Side-chain changes in a minibinder against a response regulator receiver domain

The target is a response regulator receiver domain-containing protein from Comamonadaceae.

Target sequence: MNGKRLLVVDDETQATALLKLILESEIEGCSVLVAHDGLEAVDTADRSAPHAVVMDLEMPKLDGERAARLIAKHSRDAQPLLIALSGNVHRLAAMKIGDPFHHLLSKPVDMDGLLAILR

Starting binder: DRRRRNRRALTRRIIRLYDSGDPELRRFLIELGREVPIEDPDDREIAAELAAERPEYVEILRLAIALNR

This is the structural model for those sequences.
């Protein structure tokens, strides 16, 4: 599928900049948008209707789980693939697939695994 | 362990991007990782290996650390 639009969300600007570079280099025809908090993530997803969202859970203002629920609610029929990427292994272990995230990934990221999901 | 393996693999992926990049991309990657501390003992071990290979690769490890905070 040409023209995949991805949204990567992390409050660390180095993380979003780097992940954008890697994903755009490894996934042909994709474009990556970035957001640095949950409120920005919801606004960006509303505007761009991304195919997938890679979301850190622990962010200021609006945390990633709440942001993902709002994105899913706002999207209705064009649901993005929601992927959590977090260093909080206890929080990940307490979460259920599909509520709201379709994939739960721990940090440090397994890049081959993430690419397999996104391709 | 799995965490260390993933850190190594991510760092090597960014090194490939760095080595194949033009001078502006190389400078951007080095600057992007500047000031990220290497505090974890596993990361210090990786840093020592990278420094022995090419000192600039230590800066790439800093990026891998930043991505996974």

All structures and outcomes here are computed predictions, and no binding was measured.

1. The first candidate carries N6L in binder helix 1, where the asparagine hydrogen-bonds to the backbone of target P108 and lies against P108, V109 and D110. The change is predicted to be highly advantageous, and this candidate becomes the parent. Leucine gives up the hydrogen bond but still touches target P108 and D110, while binder L67 gains contact with V109. A nonpolar side chain probably suits the proline ring better.

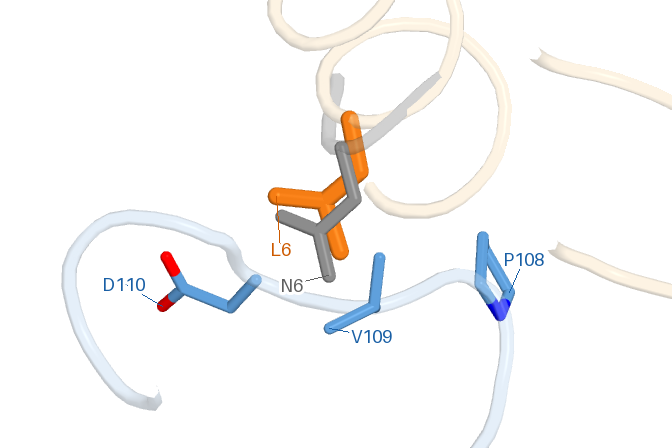
N6L beside target P108, V109 and D110, with the old side chain gray, the new one orange and target residues blue. These views use one predicted model apiece and draw its polar contacts as dashes; only those that persist from model to model count as bonds in the text.

2. L63F enlarges a helix 4 leucine that only grazes target L18. The candidate is predicted to bind far worse, so the parent stays. Phenylalanine reaches target Q14 and L18, but binder L32 loses target A17 and binder V36 loses Q14. The ring may crowd its neighbours away from the target helix.

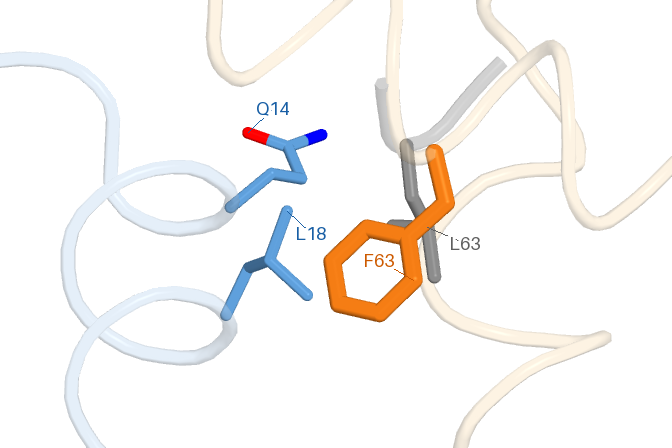
L63F with target Q14 and L18.

3. In helix 1, R13A shortens an arginine that forms salt bridges with target E26 and D112 and rests on M111. This is predicted to be severely damaging and is dropped. Alanine makes only glancing contacts. Binder R16 picks up a bridge to E26, but apparently cannot replace a side chain that pairs with both acids.

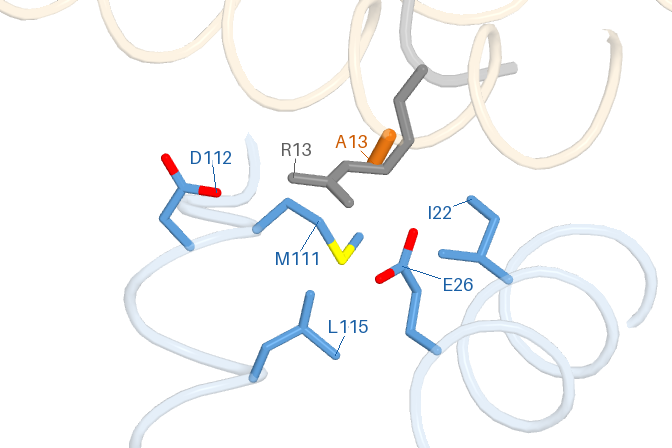
R13A with target I22, E26, M111, D112 and L115.

4. R2K and R69E alter opposite ends of the binder. R2 brushes target S106 and P108, while R69 forms a salt bridge with target E12 and hydrogen-bonds through its backbone to K107. Predicted binding is worse, and neither change is kept. K2 has no stable contact, and E69 only skims target K107. Charge reversal near E12 is a likely cause, though it is not tested alone.

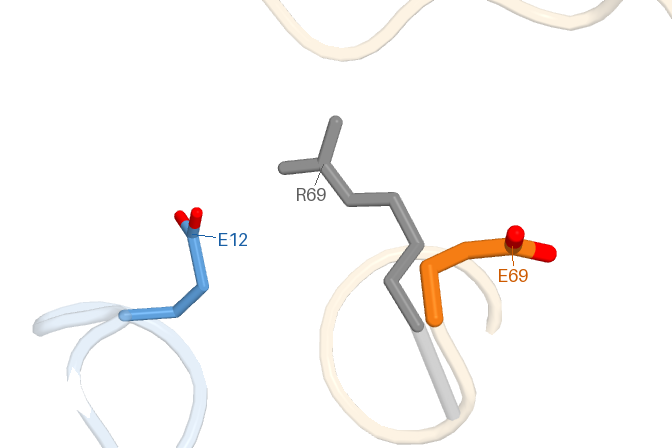
R69E with target E12.

5. L29I moves the branch point of a helix 2 side chain at the edge of target L21. The change is predicted to be tolerated, with no clear gain, and the parent stands. Isoleucine sits more fully against L21, yet either aliphatic residue seems adequate here.

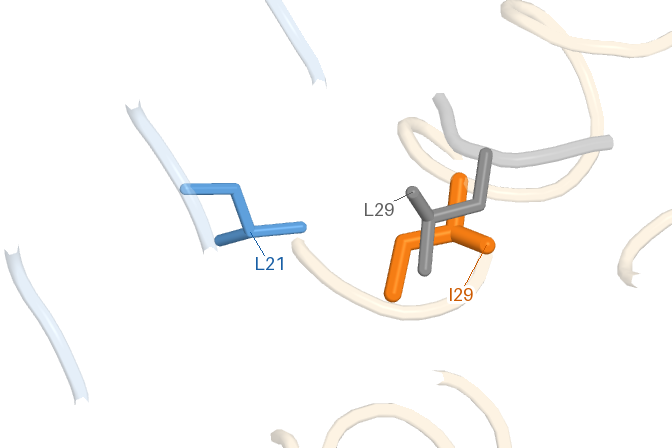
L29I with target L21.

6. This candidate combines L6N, R27A and N68Y. Binder L6 touches target P108 and D110, and R27 has no lasting target contact. N68, in helix 4, touches target P108 and hydrogen-bonds to the V109 backbone. The set is predicted to be damaging and is discarded. N6 regains its bond to the P108 backbone, while Y68 keeps P108 but loses the bond to V109. Losing both that bond and the leucine plausibly contributes.

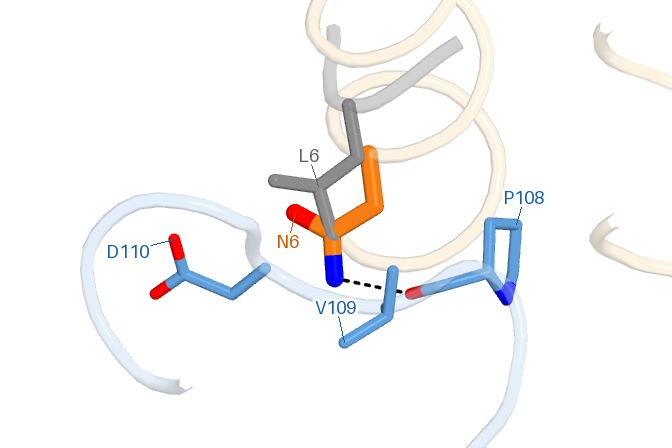
L6N with target P108, V109 and D110.

7. R13W replaces the arginine bridging target E26 and D112, and F28M replaces a helix 2 ring lying on target L21. The candidate is predicted to bind worse and is set aside. M28 still meets L21. Tryptophan covers target I22, E26, M111 and L115 and hydrogen-bonds to D112. Its broad surface may not repay the lost charge, although F28M could share the cost.

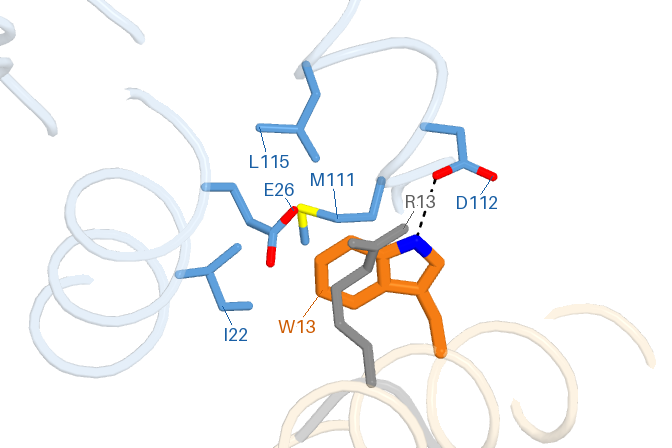
R13W with target I22, E26, M111, D112 and L115.

8. N68Q adds a methylene to the amide side chain that touches target P108 and bonds to the V109 backbone. Predicted binding is essentially unchanged, and the parent is retained. Glutamine preserves both interactions and also leans on V109, suggesting that the amide matters more than its exact reach.

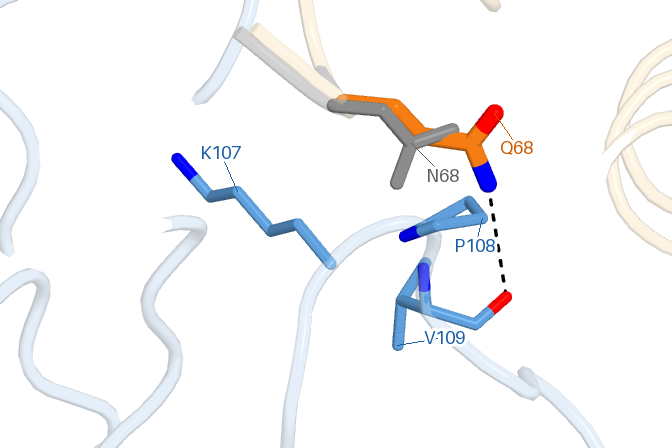
N68Q with target K107, P108 and V109.

9. Early in helix 1, R3W exchanges an arginine resting on target P108 for an aromatic residue. The change is predicted to be tolerated but is not carried forward. Tryptophan rests on the same proline, so this contact probably does not depend on charge.

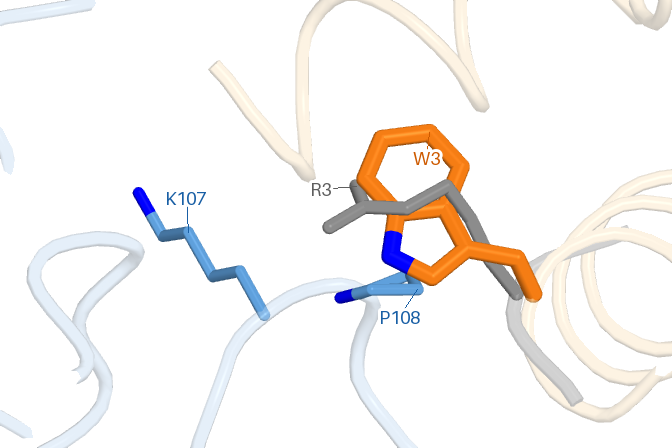
R3W with target K107 and P108.

10. D40E changes a binder loop residue with no regular target contact, while N68F removes the amide bonded to the backbone of target V109. The pair is predicted to be damaging, leaving the parent in place. E40 stays clear of the target. F68 touches target P108 without the hydrogen bond, and binder L67 loses target L19 and V109. As with tyrosine, a ring seems a poor substitute for the amide, though neither aromatic is tested alone.

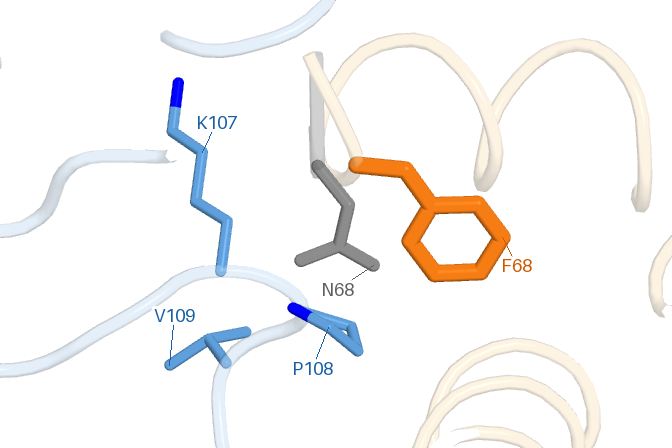
N68F with target K107, P108 and V109.

11. I14V, F28L and L67K all alter hydrophobic contacts. Binder I14 meets target L18, F28 meets L21, and L67 in helix 4 nestles among A15, L18, L19 and V109. The candidate is predicted to bind far worse and is rejected. It cannot be placed reliably on the target, so its contacts are unknown. Burying lysine's charge in a nonpolar patch is the likeliest explanation.

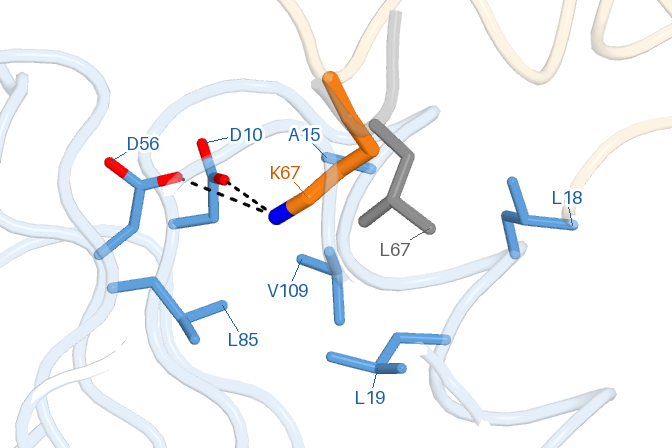
L67K with target residues including A15, L18, L19 and V109.

12. In helix 1, I14V trims the residue touching target L18, and L17K replaces a leucine touching target L21. Together they are predicted to be advantageous, and both pass into the new parent. V14 keeps L18. K17 lies along target I22 and E26, hydrogen-bonds to S25 and forms a salt bridge with E26. These polar partners probably explain the gain, but the valine's share is not isolated.

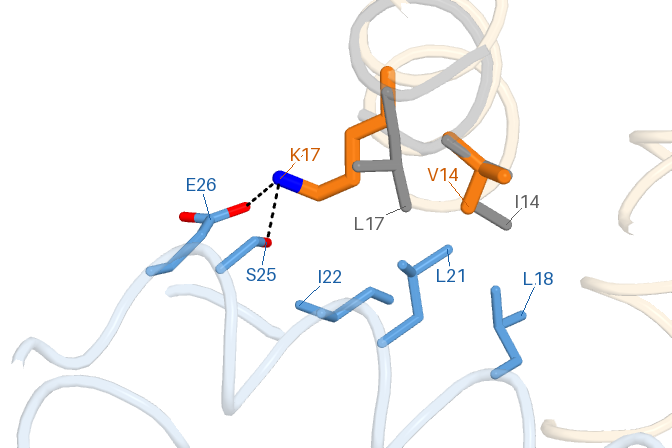
L17K and I14V with target L18, L21, I22, S25 and E26.

13. R2K, L10V and R13H all fall in helix 1. In this parent, R2 pairs with target D110, L10 grazes target I22, V109 and M111, and R13 bridges target E26 and D112. The combination is predicted to be very damaging and is not kept. K2 loses its salt bridge, and V10 touches V109. H13 hydrogen-bonds to E26 but forms neither bridge. Short and mostly neutral, histidine is probably a poor stand-in for arginine, though the other changes may add to the loss.

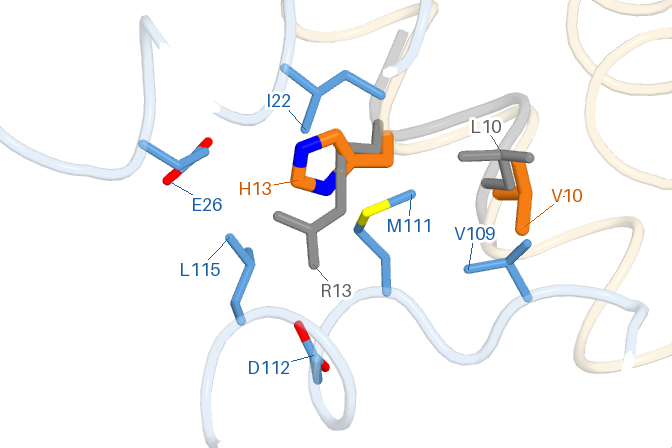
R13H and L10V with target I22, E26, V109, M111, D112 and L115.

14. F28W and L32Y add bulk to helix 2, where F28 now only skims target A17 and L32 contacts target Q14 and A17. Binding is predicted to be worse, so the parent remains. W28 reaches A17 and L21, and Y32 keeps the leucine's partners, but binder L29 loses target L21. The larger rings may displace existing packing.

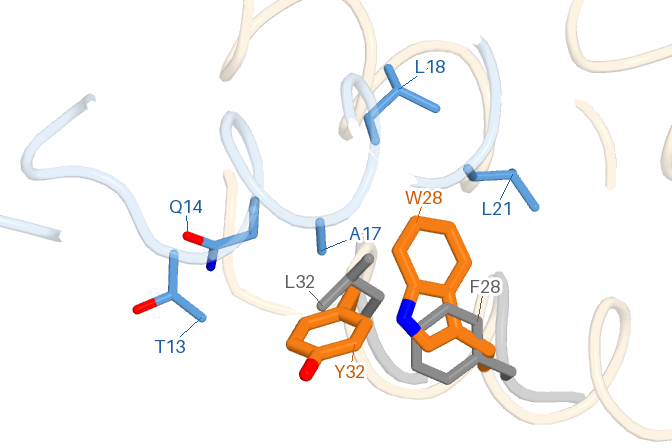
L32Y and F28W with target T13, Q14, A17, L18 and L21.

15. S20E, I46F and I60M lie in binder helices 1, 3 and 4, and none of the old residues consistently touches the target. This candidate is predicted to bind better and becomes the parent. The new residues also stay off the target, so the contacts do not explain the gain. An effect on the binder's own fold is possible.

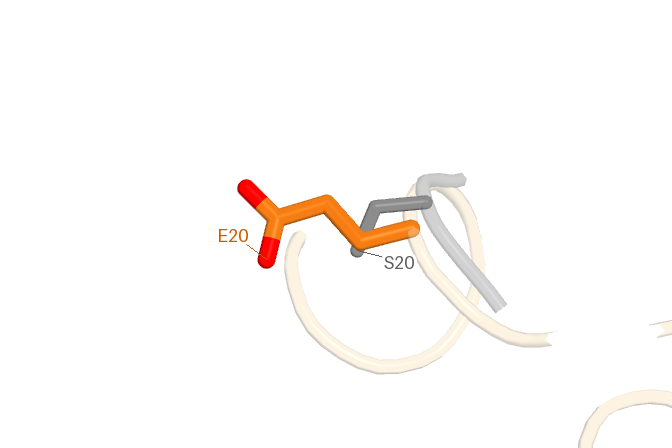
S20E, with no target residue near enough to be drawn.

16. R7M removes the charge from a helix 1 residue lying against target P108. The change is predicted to be neutral and is not adopted. Methionine keeps that contact, presumably serving as well as arginine's aliphatic stem.

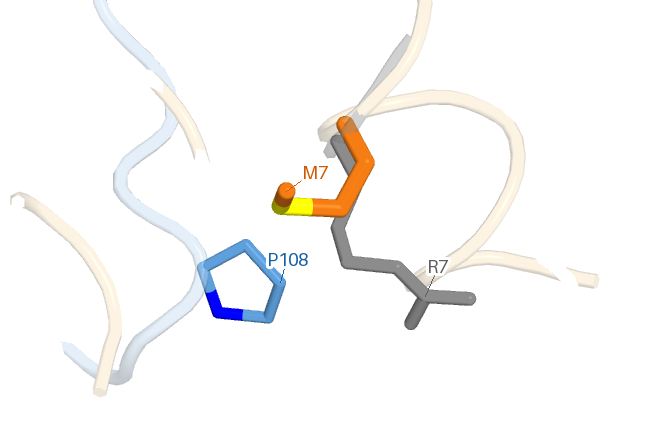
R7M with target P108.

17. L6N, K17Q and V36S come together. Binder L6 touches target P108 and D110, K17 bonds to target S25 and E26, and the loop residue V36 touches target Q14. The set is predicted to be damaging and is dropped. N6 again bonds to the P108 backbone, Q17 keeps S25 but loses the salt bridge, and S36 scarcely reaches Q14. Each change could contribute.

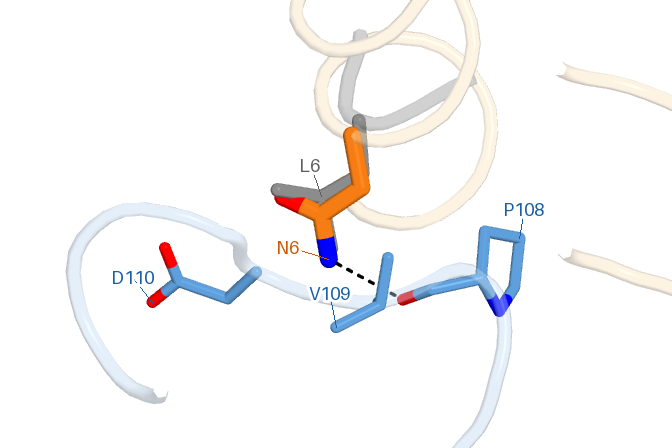
L6N with target P108, V109 and D110.

18. K17E reverses the charge of the lysine bonded to target S25 and E26, and V36L lengthens the loop residue on target Q14. Predicted binding is far worse, and the parent is retained. No dependable bound arrangement emerges from which to read contacts. Repulsion between binder E17 and target E26 is a reasonable inference, although V36L cannot be ruled out.

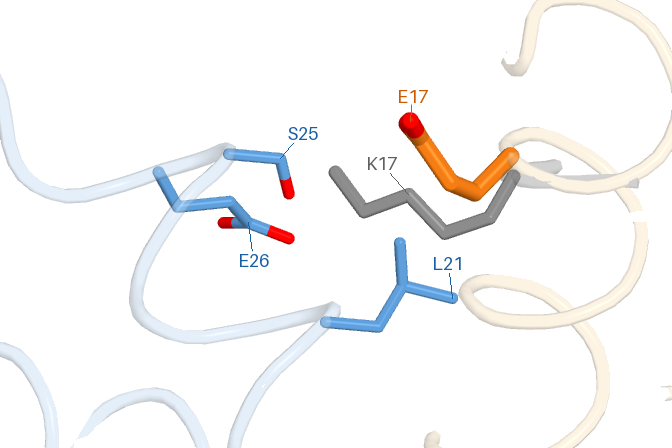
K17E laid onto the parent's pose, with target L21, S25 and E26.

The best design overall is candidate 15, which carries N6L, I14V, L17K, S20E, I46F and I60M. It is predicted to bind far better than the starting binder, and its interface is modelled with confidence.

Final binder: DRRRRLRRALTRRVIRKYDEGDPELRRFLIELGREVPIEDPDDREFAAELAAERPEYVEMLRLAIALNR

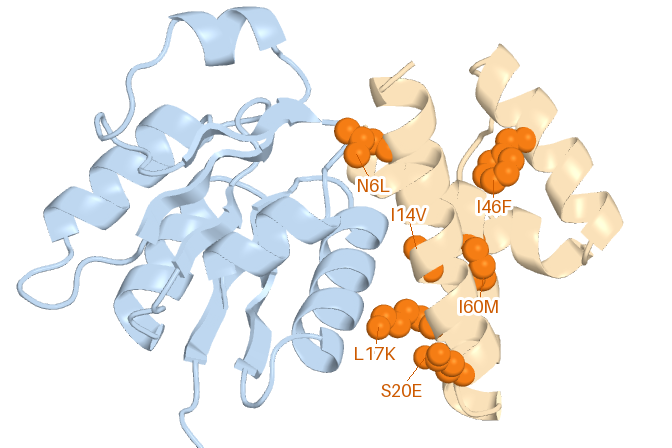
The final complex, with the target pale blue, the binder pale orange and side chains that differ from the start as orange spheres.

The predictions favor long, positively charged side chains facing the target's acids: arginine at binder position 13, between target E26 and D112, and lysine at 17, beside target S25 and E26. Around target P108, they favor leucine over asparagine at position 6, and an amide at 68 that can hydrogen-bond to the V109 backbone. Binder positions 3 and 7 are more permissive, accepting tryptophan and methionine respectively.

Along the target helix from Q14 to L21, the modelled interface rests on moderately sized nonpolar side chains at binder positions 14, 25, 29, 32, 36, 63 and 67. The clearest things to avoid are phenylalanine at 63 and alanine at 13. Candidates with combined changes also argue, less directly, against acids at 17 or 69, lysine at 67, aromatics at 68 and added bulk at 28 and 32.